# Side-chain variants of a minibinder against a Nocardioides barstar family protein

The starting design is a 79-residue minibinder that lies along a strand and against the neighbouring helices of its target, a barstar family protein from Nocardioides. All structures and binding effects described here are computed, and none has been measured.

Target sequence: MTQVGPPTGPSAGLLAGPLGTIFDTDLVAGVHLWSSALDVDYVRGVVRRGGWRFGHLDGSRVVTVEDLHDAISGALGFPSYYGRNLDALADCLADCDGSQLLLWDDWGGLARTEPRVTAIVLDLLGASRVTTLLRGAGAAPTGGGFLRVS

Starting binder sequence: SISMEEAIERLQEMILINILPSPEGLDVFAYDPEENMYWTYFVPAPTNEEAIEALERFRRAGIITEEIKRRLIERVRRR

Modelled complex:
């Protein structure tokens, strides 16, 4: 692995906080659970000052597949001819570069109503160069379990 | 603890969030929409060969795609 040393310039502040922890771990792409209570406008400012594009997917309004296509195309700036199906989503995500962050707030709505679609969407996001942060209702997950596989 | 087979059966009913490699293994993060709960499954895999085999098992079971598996293998090799 070739890695430049820790950032020491203007971007160091972006990488030092809770949001910077994601960037500091060299997690450039993928889907990540994020339990921060930071205000969206603050997050947008931090991300944009770091030179990244920021998309906000407000999941409180996303409970159907149609809602998802409306929200994600707006958040990521897909072209007006976006086909509003999962193949089209994959194609548009393939065109996103590695300096794009998507914050999906209240993502559990779609996850509960359309769990199979949500799983496919997360697979597509995870295979793309987009960095995705999932944040549930409120500041913290409602619960958690841990199991060791033997 | 649970077997790999049991973990796969449970993960097939959940929404995978991601898999994070560490020197000790793989941390598998998933969400169970029925319970409204997050789950972490730790797969001990201190060698790259063990981690890659676990990822291939997940791919065969439909937990991850081939593309996601390939990217995770690259991260395993850098852990």
């Amino acid at each position: 692995m070739t890695q430049v040393g820790p950032p020491t310039g203007p971007s160091a502040g972006l990488l030092a906080g809770p949001l910077g922890t994601i960037f500091d771990t060299d997690l450039v792409a993928g889907v990540h659970l994020w339990s921060s209570a930071l205000d969206v406008d603050y997050v947008r400012g931090v991300v944009r000052r770091g030179g990244w594009r920021f998309g906000h997917l407000d999941g409180s309004r996303v409970v159907t597949v149609e809602d998802l296509h409306d929200a994600i195309s707006g958040a990521l700036g897909f072209p007006s001819y976006y086909g509003r199906n999962l193949d089209a989503l994959a194609d548009c995500l393939a065109d996103c570069d590695g300096s794009q962050l998507l914050l999906w707030d209240d993502w559990g709505g779609l996850a509960r109503t359309e769990p199979r679609v949500t799983a496919i969407v997360l697979d597509l996001l995870g295979a793309s160069r987009v960095t995705t942060l999932l944040r549930g209702a409120g500041a913290a997950p409602t619960g958690g379990g841990f199991l060791r596989v033997s | 603890s649970i077997s790999m087979e049991e973990a796969i059966e449970r993960l097939q009913e959940m929404i995978l969030i991601n898999i994070l490699p560490s020197p000790e293994g793989l941390d598998v993060f998933a969400y169970d929409p029925e319970e409204n709960m997050y789950w972490t499954y730790f797969v001990p895999a201190p060698t790259n060969e063990e981690a890659i085999e676990a990822l291939e098992r997940f791919r065969r079971a439909g937990i991850i795609t081939e593309e996601i598996k390939r990217r995770l293998i690259e991260r395993v090799r850098r852990r």

The binder's third strand pairs with target Gly145, Leu147 and Val149 through the backbones of Tyr38, Thr40 and Phe42. Binder Ile15, Ile17, Tyr31 and Tyr38 gather around target Trp107, while the binder's third helix reaches target Asp123 and Ala127. Each round makes swaps in the reference, the best binder so far.

## Round 1: Asn18 to Pro, Asn36 to Asp

Asn18, on the first strand, hydrogen-bonds to the backbone of target Val31, and Asn36, on the third, grazes target Arg112. Once Pro18 and Asp36 are in the sequence, predicted affinity is far lower. Asp36 forms a salt bridge with Arg112, but Pro18 only rests against Val31. Proline cannot donate a hydrogen bond and fits strands poorly, making it the likelier cause.

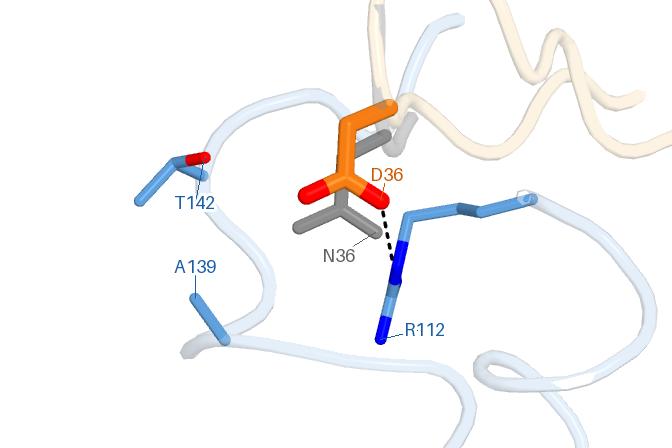
Asn36 to Asp, with the old side chain gray, the new one orange, and target Arg112, Ala139 and Thr142 blue. Throughout, dashed lines are the polar contacts of just the one model drawn; only those that persist from model to model count as bonds in the text.

## Round 2: Asn18 to Leu, Met37 to Phe

Leucine replaces Asn18, the partner of target Val31, and phenylalanine replaces third-strand Met37, which touches target Gly144. With this pair, predicted binding worsens sharply. The variant cannot be placed reliably on the target. Removing the Asn18 amide may contribute, but the swaps cannot be separated.

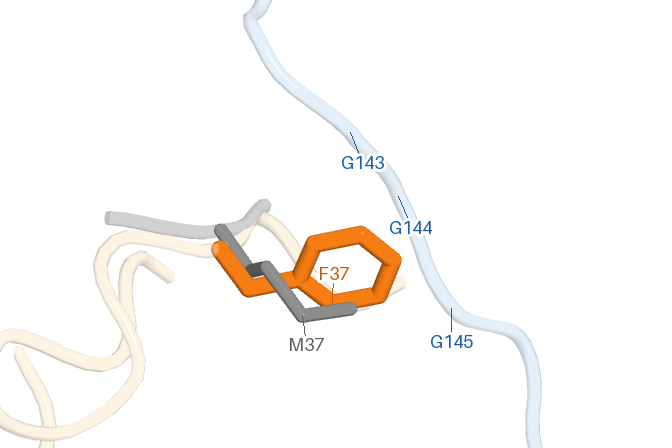
Met37 to Phe, overlaid on the reference pose near target Gly143, Gly144 and Gly145.

## Round 3: Asn36 to Asp

Asn36, with its glancing contact to target Arg112, now changes alone. The computed consequence for complex formation is a gain, and this variant becomes the reference. Asp36 forms a salt bridge with Arg112 and hydrogen-bonds to the backbone of target Gly138 and Ala139. A carboxylate plausibly suits a site offering both a positive charge and loop amides. The result also points to Pro18 as the liability in round 1.

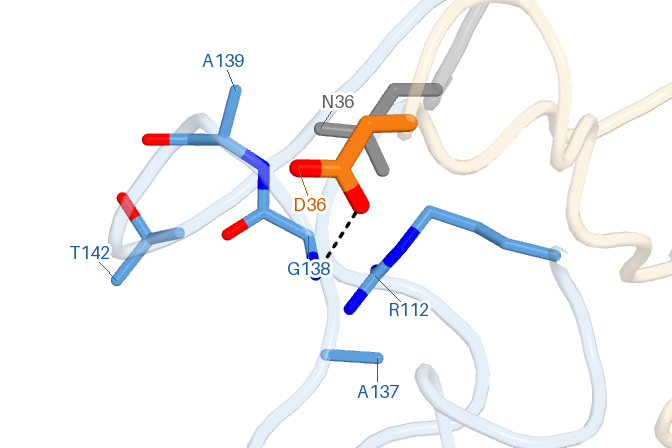
Asn36 to Asp beside target Arg112, Gly138 and Ala139.

## Round 4: Thr40 to Arg, Ile68 to Arg

Thr40 lies against target Phe146 within the paired strands, and third-helix Ile68 touches target Asp123 and Ala127. Carrying both arginines, the binder is expected to interact more weakly than the reference. Arg40 keeps the strand pairing, while Arg68 trades its packing for a salt bridge with Asp123. That bridge may not repay the cost of confining two long, charged side chains.

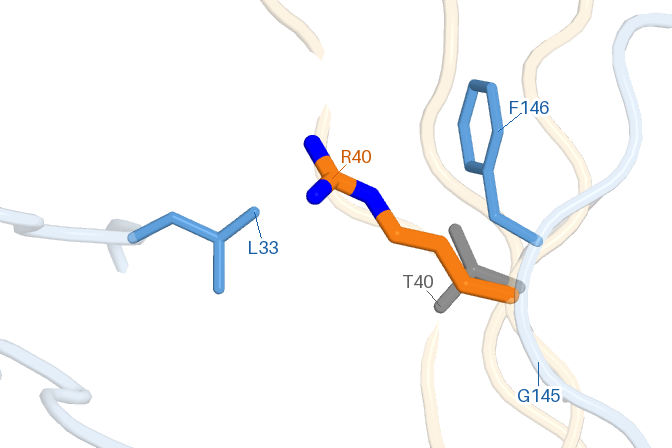
Thr40 to Arg near target Leu33, Gly145 and Phe146, with the reference overlaid on the new pose.

## Round 5: Ile2 to Gly, Phe29 to Met, Asp36 to Ser

Ile2, in the N-terminal loop, touches target Leu147 and shares backbone hydrogen bonds with target Arg148 and Ser150. Second-strand Phe29 covers target Ala12 and Gly13, and Asp36 holds target Arg112, Gly138 and Ala139. Applied to the reference, these swaps strongly disfavor modelled binding. No dependable arrangement emerges, perhaps because two anchors, Ile2 and Asp36, go at once.

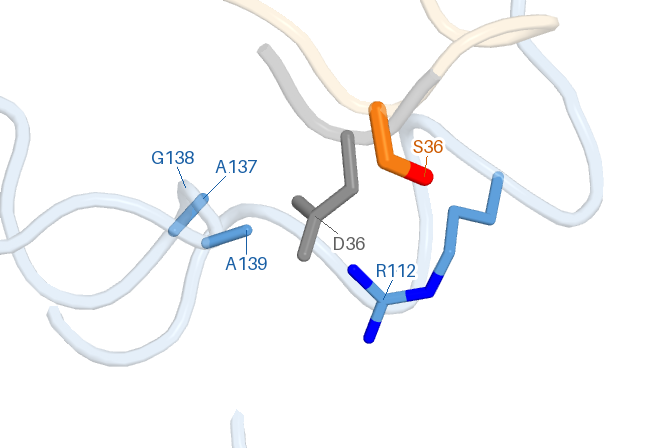
Asp36 to Ser, overlaid on the reference pose near target Arg112, Gly138 and Ala139.

## Round 6: Asn18 to Thr, Pro33 to Tyr

Asn18 bonds to target Val31, and loop residue Pro33 leans on target Arg112. For predicted binding, the two swaps are roughly neutral, and neither is kept. Tyr33 spreads over target Ala111, Arg112 and Pro115, but Thr18 only brushes Val31 and binder Asp36 loses its salt bridge. Gains and losses may cancel.

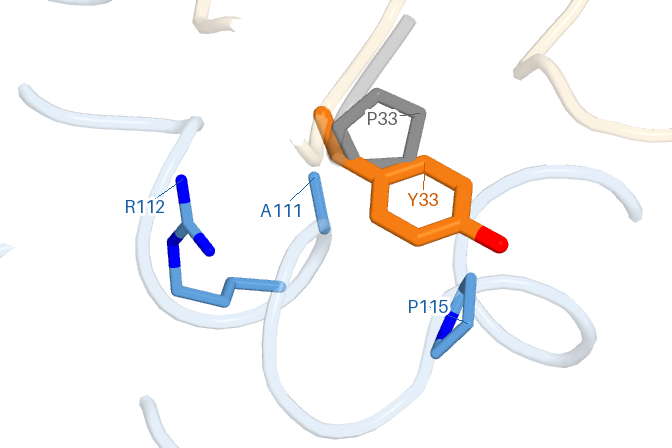
Pro33 to Tyr beside target Ala111, Arg112 and Pro115.

## Round 7: Arg75 to Trp, Arg78 to Tyr

In the third helix, Arg75 touches target Val28, while Arg78 has no lasting target partner. Once both aromatics are present, expected affinity is much lower. Trp75 reaches target Thr8 as well as Val28, and Tyr78 remains unengaged. The binder shifts, separating its Ile15 from target Pro115 and its Pro33 from target Arg112, which may outweigh the added contact.

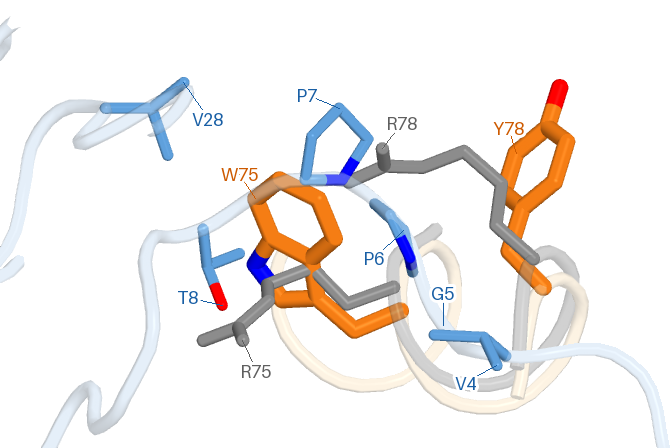
Arg75 to Trp and Arg78 to Tyr, with target Val4 through Thr8 and Val28.

## Round 8: Tyr41 to Arg

Third-strand Tyr41 rests on target Leu147. When it is arginine that occupies this position, predicted binding worsens. Arg41 finds no stable partner, the binder moves, and its Ile2 loses both Leu147 and a backbone bond to target Arg148. A charged side chain probably covers this nonpolar patch poorly.

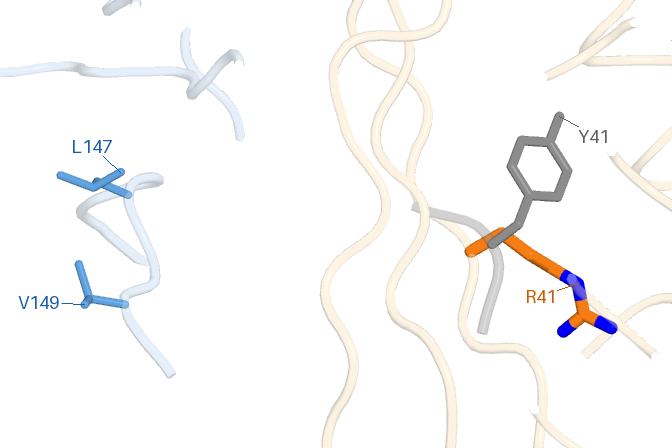
Tyr41 to Arg beside target Leu147 and Val149.

## Round 9: Asn18 to Pro, Phe29 to Tyr, Thr40 to Tyr

Each of the three strands changes: Asn18 at target Val31, Phe29 at target Ala12 and Gly13, and Thr40 at target Phe146. The modelled consequence for complex formation is a large loss. Pro18 touches target Val31 and Leu122 without the hydrogen bond, Tyr29 merely skims target Leu33, and Tyr40 preserves the pairing. Proline is again a suspect, though it is not isolated here.

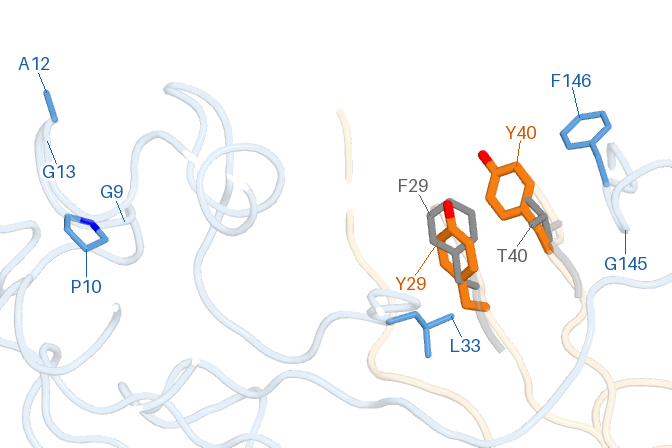
Thr40 to Tyr and Phe29 to Tyr, with target Ala12, Gly13, Leu33 and Phe146.

## Round 10: Phe29 to Val

Phe29 spans target Ala12 and Gly13. Carrying valine instead, the binder forms a predicted interaction that about matches that of the reference, which stays in place. Val29 retains only Ala12, suggesting that the ring is dispensable.

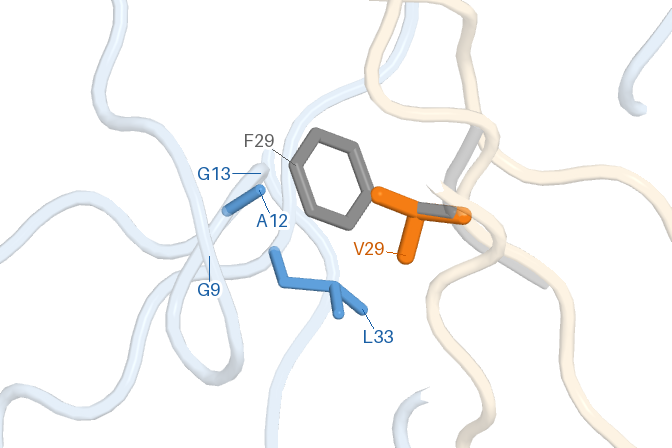
Phe29 to Val near target Gly9, Ala12, Gly13 and Leu33.

## Round 11: Thr40 to Tyr

Thr40, beside target Phe146, now changes alone. Applied to the reference, tyrosine disfavors computed binding. Tyr40 keeps the backbone bonds and adds target Pro7, while binder Phe29 loses target Gly13. These contacts do not clearly explain the decline. Taken with round 4, it suggests that compact, strand-favoring threonine fits better than a long side chain.

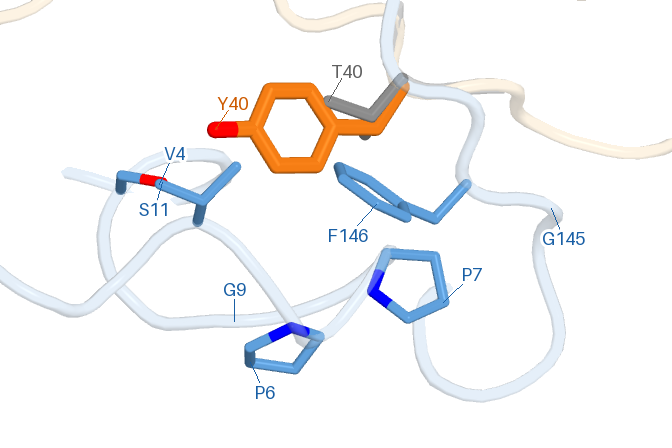
Thr40 to Tyr near target Pro7, Gly9, Gly145 and Phe146.

## Round 12: Phe29 to Val, Asp36 to Val, Tyr41 to Trp

Phe29 meets target Ala12 and Gly13, Asp36 engages target Arg112, Gly138 and Ala139, and Tyr41 covers target Leu147. For predicted binding, this combination is highly detrimental. Trp41 touches target Leu147 and Val149, but Val29 only grazes target Leu33, and Val36 makes none of the aspartate's polar bonds. Since Val29 alone is tolerated, losing Asp36 is a likely cause, although the bulk of Trp41 may contribute.

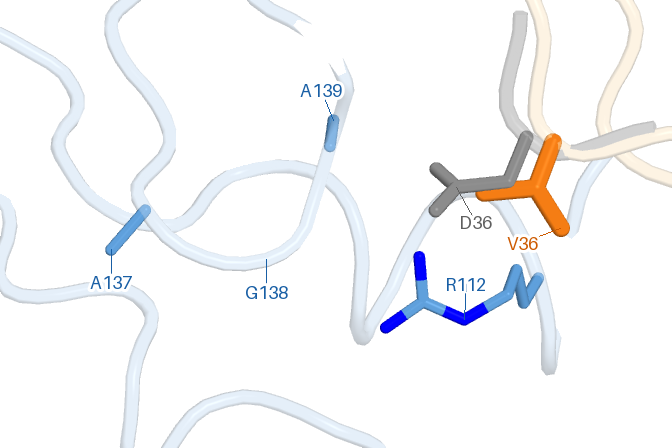
Asp36 to Val beside target Arg112, Ala137, Gly138 and Ala139.

## Round 13: Phe29 to Val, Tyr41 to Ile

Two rings are replaced, Phe29 over target Ala12 and Gly13, and Tyr41 over target Leu147. Once Val29 and Ile41 are in the sequence, predicted affinity is higher, and both enter the reference. Ile41 keeps Leu147, while Val29 lightly touches target Gly13 and Leu33. Binder Ile2, Arg10 and Leu20 gain contacts with target Val149, Leu147 and Gly13, respectively. Because Val29 alone is neutral, the gain probably comes from the nonpolar, strand-favoring isoleucine or from the combination.

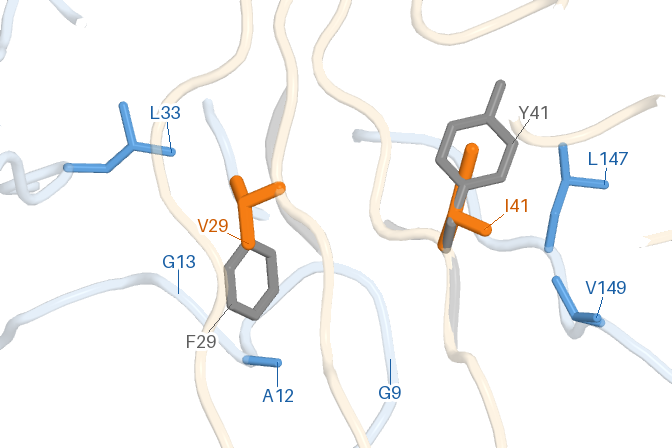
Phe29 to Val and Tyr41 to Ile, with target Ala12, Gly13, Leu33, Leu147 and Val149.

## Round 14: Met4 to Tyr, Phe42 to Tyr, Thr65 to Ser

First-helix Met4 touches target Val149, and third-strand Phe42 lies on target Phe146 and Arg148. Loop residue Thr65 has no persistent contact in the current reference. With these three swaps, modelled binding improves, and all are carried forward. Tyr4 keeps Val149, Tyr42 additionally reaches target Val4, and Ser65 hydrogen-bonds to target Asp123. Both the wider packing and the polar bonds may help, but no single swap can be credited.

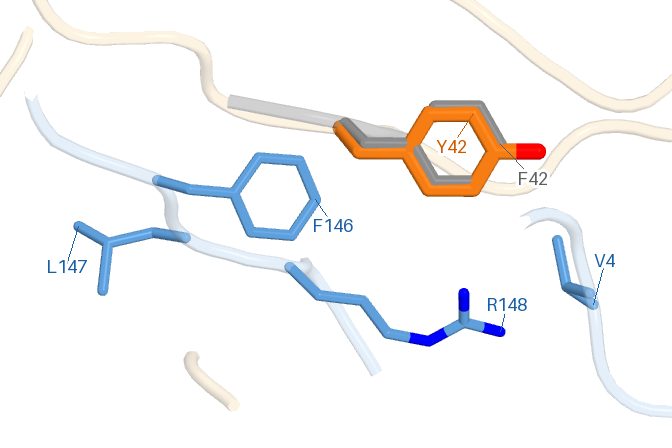
Phe42 to Tyr near target Val4, Phe146, Leu147 and Arg148.

## Round 15: Arg10 to Tyr

Arg10, in the first helix, lies against target Leu147. Carrying tyrosine there, the binder is expected to bind about as well as the reference, and the swap is not kept. Tyr10 touches the same leucine, so either side chain seems to supply enough nonpolar surface.

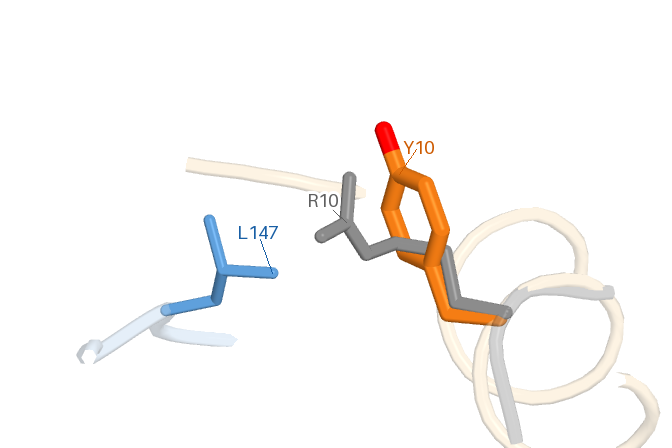
Arg10 to Tyr beside target Leu147.

## Round 16: Ile17 to Phe, Trp39 to Gln

First-strand Ile17 nestles among target Leu33, Trp107 and Leu134, and third-strand Trp39 covers target Gly145 through Leu147. Applied to the reference, the pair strongly disfavors predicted binding. Phe17 gains contacts, including backbone bonds to target Asp26 and Leu27, but Gln39 retains only Gly145. The binder shifts, and its Asn18 releases target Val31. Crowding by phenylalanine, loss of the tryptophan surface, or both could be responsible.

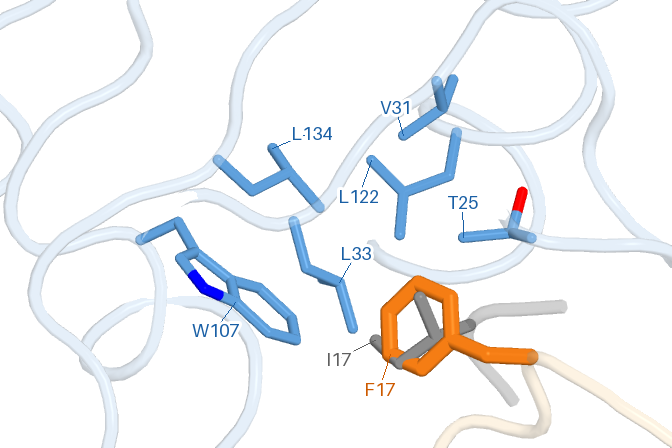
Ile17 to Phe among target Thr25, Val31, Leu33, Trp107, Leu122 and Leu134.

## The final design and what the target favors

The best design is the round 14 variant, predicted to bind far better than the start. It carries Met4 to Tyr, Phe29 to Val, Asn36 to Asp, Tyr41 to Ile, Phe42 to Tyr and Thr65 to Ser.

Final binder sequence: SISYEEAIERLQEMILINILPSPEGLDVVAYDPEEDMYWTIYVPAPTNEEAIEALERFRRAGIISEEIKRRLIERVRRR

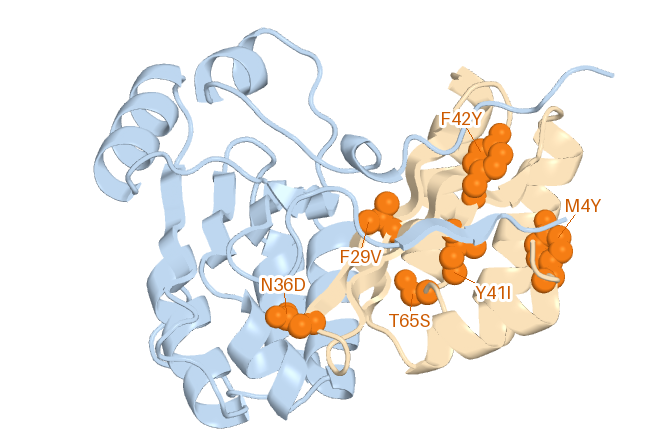
The final complex, with the target pale blue, the binder pale orange, and side chains that differ from the start as orange spheres.

The predictions favor a binder whose third strand pairs with target Gly145 through Val149, with compact threonine at position 40 and nonpolar isoleucine at 41. Aromatics at binder positions 38, 39 and 42 line this pairing, while Ile15, Ile17 and Tyr31 cover the nonpolar surface around target Trp107 and Ala111. The favored polar anchors are Asn18, at the backbone of target Val31, and Asp36, which in the final model holds target Gly138 and Ala139 without the earlier salt bridge. Tyr4, Tyr42 and Ser65 are supported only as a group, and binder positions 10 and 29 tolerate some change.

The predictions disfavor tyrosine at binder position 40, arginine at 41 and proline at 18. On evidence from combined swaps, they also argue against giving up Asp36, enlarging Ile17 while removing Trp39, and placing aromatics at 75 and 78. Extra local contacts tend not to raise predicted affinity when the binder shifts away from those it already has.